Tuning a minibinder against ribonuclease HII

The starting design is an 83-residue helical minibinder that rests its second and third helices and the following loop against ribonuclease HII from Methanocella arvoryzae. All structures and binding effects described here are computed, not measured.

Target sequence: MAKKRTSTIMGIDEAGRGPVIGPLVVCGIIVEEKDLPAIEAMGLKDSKKLSAKKREEFAAALKNKYKYELSVLPPQEIDARFESEDNLNRLEVNCFAGLIRSAKPTIAYLDACDVNAERFGINIKKCLDFELEIVSAHEADSKYPIVSAASIIAKVHRDSLIREISEKMGEDVGSGYPADPVTISFLKNYYMKHKCLPDCARKSWKTSNAVIADCLQARLFQFE

Starting design: MISSKELFDDLKEIFKKILDTKSPELFYESVKKYFAEKIGLKNFTDKQDDFLTDFFDYFKYGGSGIYPYDEDKLYERFKKLFR

Predicted complex (target, then binder):
Amino acid sequence: MAKKRTSTIMGIDEAGRGPVIGPLVVCGIIVEEKDLPAIEAMGLKDSKKLSAKKREEFAAALKNKYKYELSVLPPQEIDARFESEDNLNRLEVNCFAGLIRSAKPTIAYLDACDVNAERFGINIKKCLDFELEIVSAHEADSKYPIVSAASIIAKVHRDSLIREISEKMGEDVGSGYPADPVTISFLKNYYMKHKCLPDCARKSWKTSNAVIADCLQARLFQFE
Amino acid sequence: MISSKELFDDLKEIFKKILDTKSPELFYESVKKYFAEKIGLKNFTDKQDDFLTDFFDYFKYGGSGIYPYDEDKLYERFKKLFR
């Protein structure tokens, strides 16, 4: 009996593009086309509205049932992009292409980090040496259940890595986002004590430079 | 003829109008419409798209930058790419 080729469907999304602390995490999840209705039936839409607990439950269920792969880009690699003239988009293009190259899906649905979603898909396809269909879209995690699945896994994994950072540092680093006062206070306190930013910080972020400037100005005026 | 400064300031106003959604799609489509209407620019180069992505991320994340630049450097880059 001749073996029938099965269409494989991949969804890819990232978590942690904007934070000043921690890694960028990209997740690819792969299912056979026949399994896609089960993903749709999970009701993963509006994943941003889920509690952290429910998101973790969905991530565990997805990871237990389906093949997935993670690409983790630490702050040091993000900061090193200036040495290679890569921008963050090019780093994400490389991560997405790597996951697709490993999985060789029939079709990949991508959550685009580029303001030009079409360009994002074209640039990824240029990195590949095999035929596939690419669907690159903004807010793809709200449009395609397979991308919602990838988004949930990436977010949960990134959040767990942030918790590990807090444990290692011995204090709450916050969410890692620049708007989080806990994150800013952590960075300022660390700089005041050590005269450098921690290894978990993306030192190329403008937020990192602002923290240093604020700390230097505070020492001149001896604020308590 | 509209100045580079006015174009850049209008770009910031476009971002402010979509701030609650923070949708890159709404931002990009609004910018394309604006530049087509104001200066007849219908298609962007790769470097122009890179700039618009960096601009979007810069303001979306409270001035955190993919590159180590402030708003003045962002404006200088804008002048080179959109003239």

On the binder's helix 2, Pro24, Glu25 and Tyr28 cover the target loops bearing Val115, Asn116 and His138. Helix 3 gathers Asp46, Asp49 and Asp50 around target Arg119, sets Thr53 and Phe56 on target Val115, and pairs Asp57 with target Arg17. The binder's loop then reaches target Phe82 and Asn87. This is the first working design, and each mutant is built on and compared with the working design of the moment.

1. D50E + P68V + Y69Q. The modelled interaction gets much weaker. The longer Glu50 forms a salt bridge with target Arg90 instead of Arg119, and binder Asp46 loses its backbone hydrogen bond to Arg119. Position 68 leaves target Phe82 for Ser204. Loosening the acidic cluster is a plausible cause, though the loop changes may contribute.

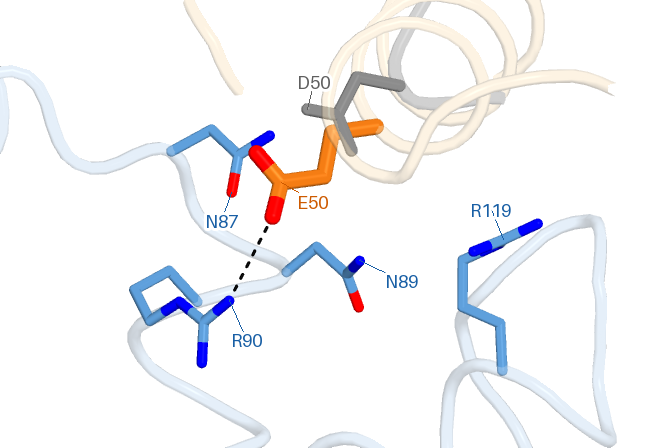
D50E near target Asn87, Asn89, Arg90 and Arg119, with the old side chain gray, the new one orange and target residues blue. Dashes in these pictures mark polar contacts in a single prediction; the description keeps to bonds found in a majority of the models.

2. Y28I + D50T + F56I. Predicted affinity is lower. Ile28 still meets target Val115 but gives up Asn116, and Ile56 only grazes the valine. Neutral Thr50 offers target Arg119 a hydrogen bond in place of a salt bridge. Both the smaller side chains and the missing charge could matter.

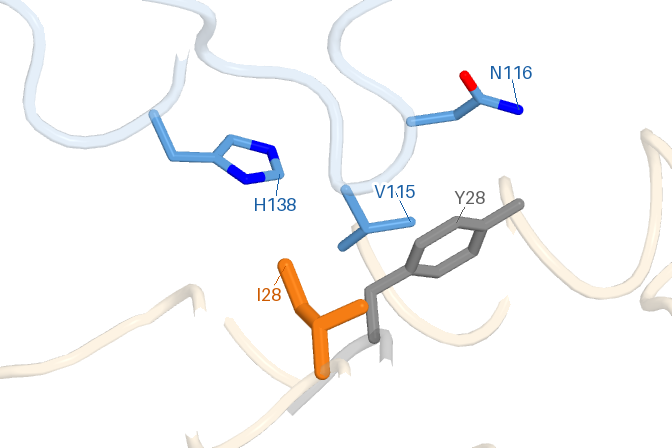
Y28I beside target Val115, Asn116 and His138.

3. D49E + G65D. Predicted affinity is essentially unchanged, so neither change is kept. Glu49 preserves the bonds to target Asn116 and Arg119. Where glycine made little contact, Asp65 hydrogen-bonds to target Lys206 and Thr207. However, the pose shifts and binder Tyr61 and Tyr67 lose their packing, perhaps cancelling the gain.

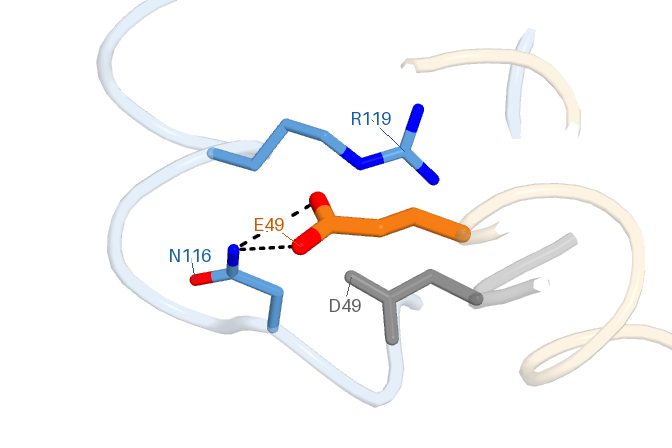
D49E with target Asn116 and Arg119.

4. I66S + K73E. This mutant is expected to be a stronger binder and becomes the working design. Ile66 lay against target Asn87, whereas Ser66 rests on Trp205, and binder Asp50 now hydrogen-bonds to that asparagine. A small polar residue may seat the loop better. Position 73 has no lasting target contact before or after, but its charge reversal could still play a part.

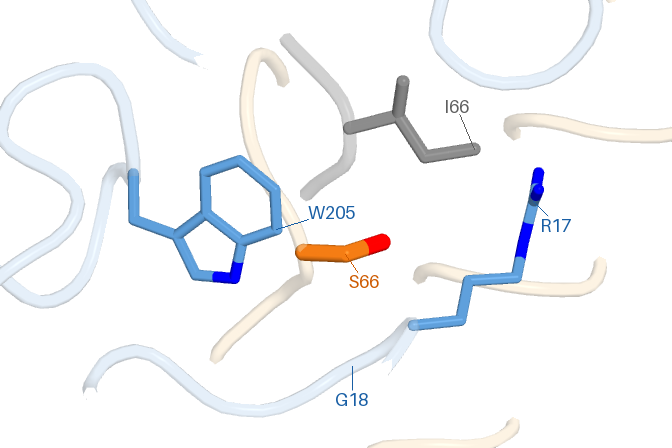
I66S, with the old binder overlaid on the new pose, near target Arg17, Gly18 and Trp205.

5. F15Y + P24M + E71I. The set is predicted to stabilize the complex, and all three changes are carried forward. In the previous working design, Pro24 touched only target His138. Flexible, nonpolar Met24 also spreads across target Cys113, Asp114 and Val115 and makes a backbone hydrogen bond to Glu139. Binder Phe27 and Leu52 close in on the valine as Phe56 withdraws. Positions 15 and 71 make no steady contact, so methionine is the likeliest contributor, although it is not tested alone.

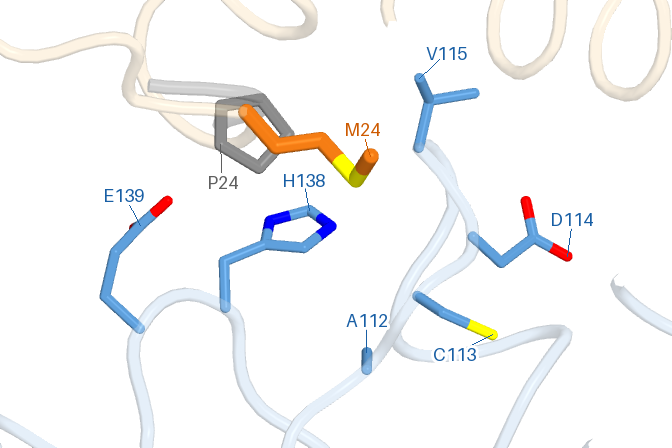
P24M against target Ala112 through Val115, His138 and Glu139.

6. D49K + F56Y. The mutant is inferior by the score. Lys49 loses the aspartate's hydrogen bond to target Asn116 and brings a positive charge beside Arg119, which probably repels it. Binder Thr53 also loses its hydrogen bond to target Asp114. Position 56 stays out of steady contact.

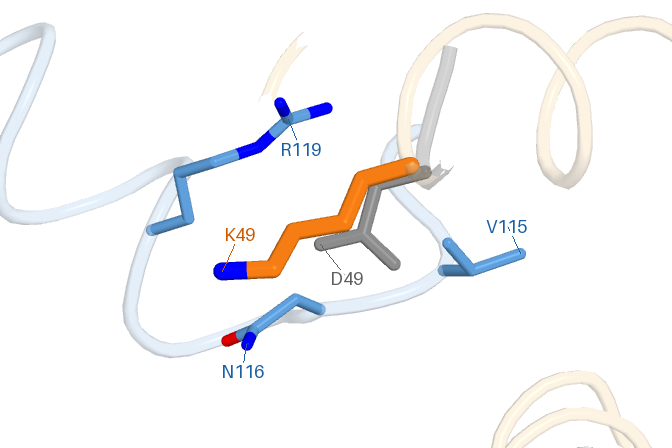
D49K beside target Val115, Asn116 and Arg119.

7. Y28L + D46E + T53D. Predicted affinity is far lower. No reliable placement emerges, so there are no new contacts to explain the result. Thr53 had hydrogen-bonded to target Asp114 and the Val115 backbone, and an aspartate there might be repelled by its acidic neighbor.

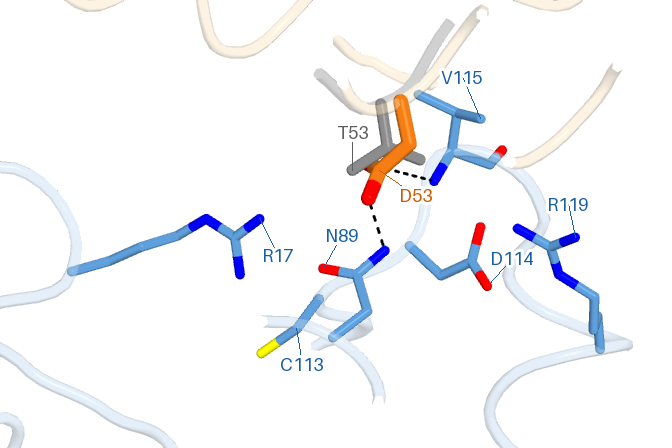
T53D among target Arg17, Asn89, Cys113, Asp114, Val115 and Arg119.

8. E25R + D46E + D49E. The modelled interaction gets weaker. Arg25 stays on target His138 but forfeits the salt bridge to Lys143. Glu46 loses its salt bridge to target Arg119, while Glu49 gains one. Since D49E appeared tolerable in mutant 3, the other two changes are more suspect.

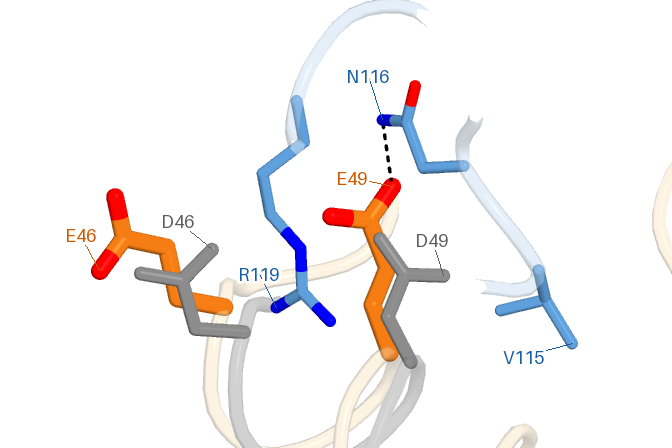
D49E and D46E around target Val115, Asn116 and Arg119.

9. D50E + S66D. The pair is predicted to destabilize the complex severely. Glu50 again fails to bridge to target Arg119, suggesting that the right charge is not enough at the wrong length. Asp66 remains on target Trp205 but loses the serine's contact with Leu88 and backbone hydrogen bond to Arg81. A new salt bridge from binder Asp70 to target Lys206 does not compensate.

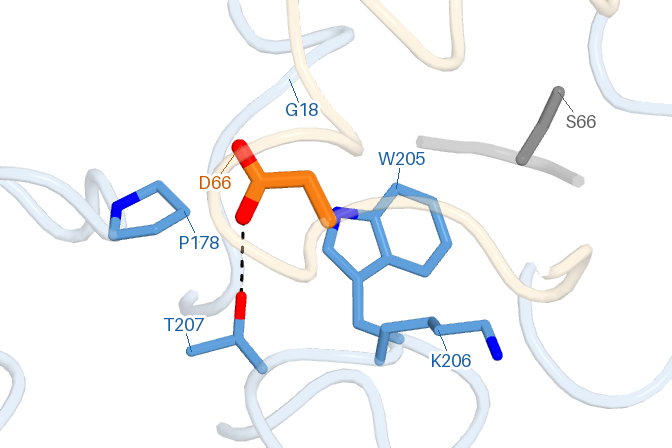
S66D, with the old binder overlaid on the new pose, near target Gly18, Pro178 and Trp205 through Thr207.

10. L52I + D57Q. A weaker binder is expected. Gln57 still lies against target Arg17, but its neutral amide cannot reproduce the salt bridge. Ile52 keeps the contact with target Val115, while binder Phe27 loses it, possibly because the differently branched side chain disturbs the packing.

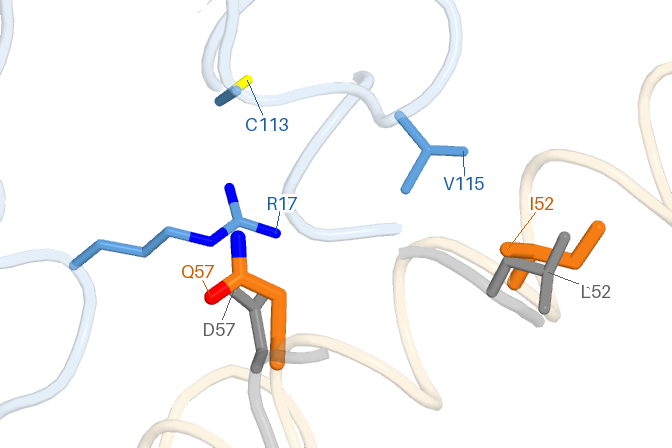
D57Q and L52I with target Arg17, Cys113 and Val115.

11. M24P + Y69V. Predicted affinity falls. Restoring proline shrinks that position's footprint to target His138, and binder Phe27 and Leu52 leave target Val115. Either residue at 69 only brushes target Lys206, which points to the missing methionine as the main cost.

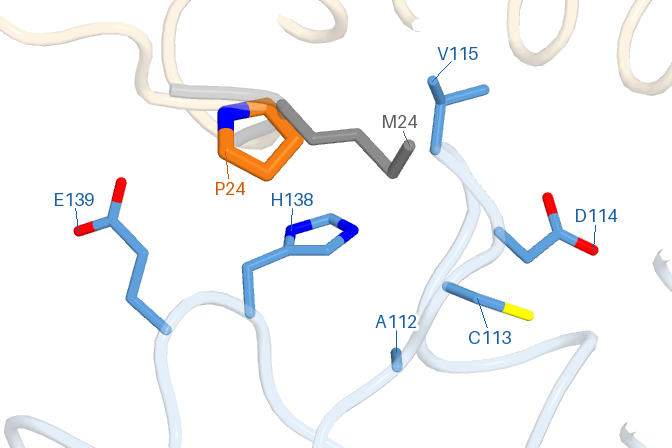
M24P against target Ala112 through Val115, His138 and Glu139.

12. E25R + D49K + D70E. By the score, this mutant is far inferior. Arg25 gives up the salt bridge to target Lys143, and Lys49 the hydrogen bond to target Asn116. As in mutant 6, binder Thr53 lets go of target Asp114. Glu70 packs more closely on target Lys206, but placing positive residues opposite positive partners at 25 and 49 probably outweighs that.

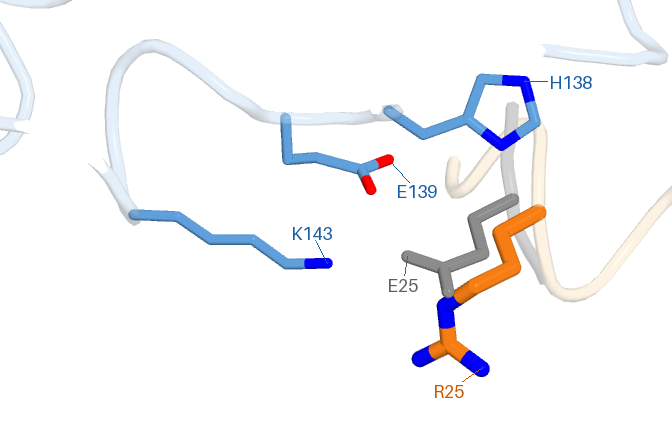
E25R near target His138, Glu139 and Lys143.

13. Y28R + Y61F + S64A. The modelled interaction weakens sharply. Lacking a hydroxyl, Ala64 loses the hydrogen bond to target Thr207 and scarcely reaches Pro178. Arg28 keeps the tyrosine's partners but puts a charge by nonpolar target Val115, from which binder Phe27 retreats. Phe61 retains contact with target Gly18 and Tyr177 and adds Arg17, so it looks the least disruptive.

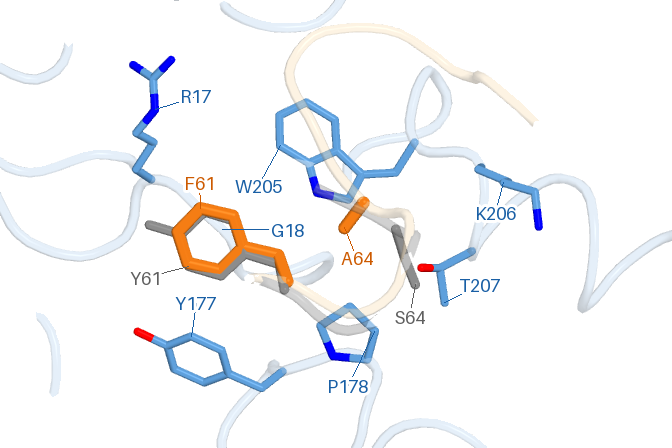
Y61F and S64A among target Arg17, Gly18, Tyr177, Pro178 and Trp205 through Thr207.

14. D46E + Y69I. These changes are predicted to destabilize the complex. As in mutant 8, Glu46 keeps the backbone hydrogen bond to target Arg119 but not the salt bridge. Position 69 remains marginal, so the likely problem is an extra methylene displacing the carboxylate.

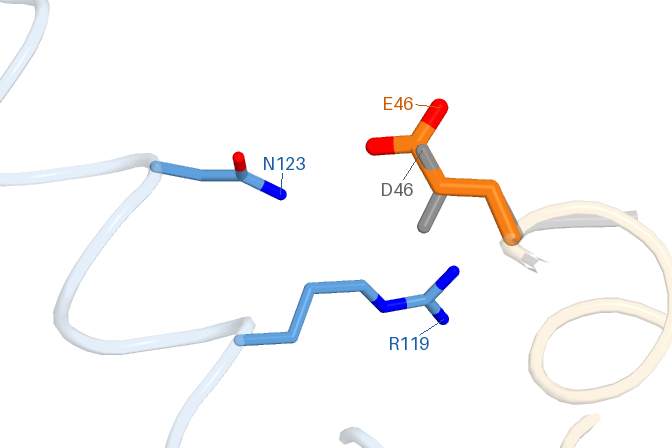
D46E beside target Arg119 and Asn123.

15. M24P + G65D. This is expected to be a much weaker binder. Proline again strips packing from target Val115. Asp65 loses the glycine's backbone hydrogen bond to target Trp205 and, unlike in mutant 3, finds no steady partner. What this position tolerates may depend on the surrounding loop, which now carries Ser66.

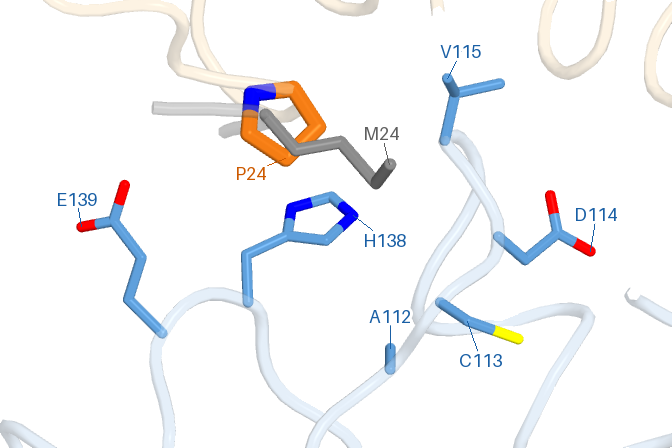
M24P with target Cys113, Asp114, Val115, His138 and Glu139.

16. M24P + D70N. Predicted affinity is lower. Pro24 loses the methionine's contacts with target Cys113 through Val115 and Glu139, while Asn70, like the aspartate, hardly meets target Lys206. A loss with yet another companion change strengthens the case for Met24.

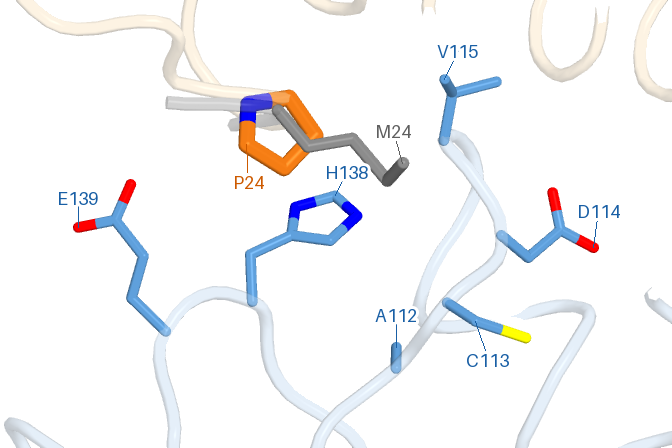
M24P beside target Ala112 through Val115, His138 and Glu139.

The best design overall is mutant 5, which carries F15Y + P24M + I66S + E71I + K73E and is predicted to bind far more strongly than the start.

Final design: MISSKELFDDLKEIYKKILDTKSMELFYESVKKYFAEKIGLKNFTDKQDDFLTDFFDYFKYGGSGSYPYDIDELYERFKKLFR

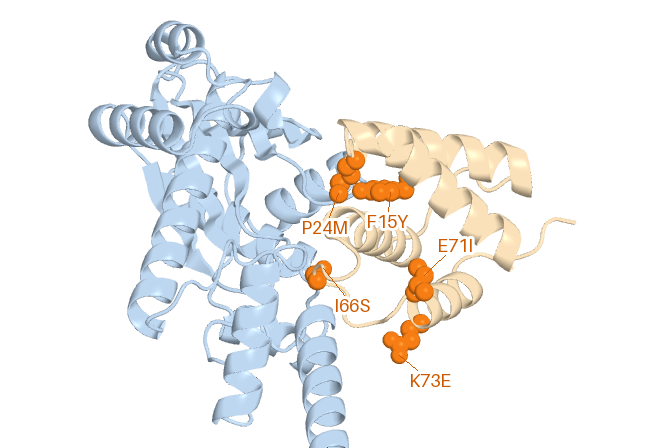
The final complex, with the target pale blue, the binder pale orange and side chains that differ from the start as orange spheres.

The predictions favor a binder that surrounds target Val115 with largely nonpolar side chains: Met24, Phe27, Tyr28 and Leu52, with Thr53 adding hydrogen bonds to the same target loop. They also favor acids opposite the target's basic residues, with short aspartates at 46 and 50 and aspartate or perhaps glutamate at 49 facing Arg119, Asp57 facing Arg17, and Glu25 facing Lys143. Further along the binder, they favor an aromatic residue at 61 on target Gly18 and Tyr177, followed by small residues, Ser64, Gly65 and Ser66, near target Trp205 and Thr207.

Because every mutant combines changes, the lessons for single positions are inferences. With that caveat, the predictions disfavor proline at binder position 24, positive charge at 25 or 49, loss of the aromatic ring at 28, glutamate at 46 or 50, a neutral residue at 50 or 57, an acid at 53 or 66, and removal of the hydroxyl at 64.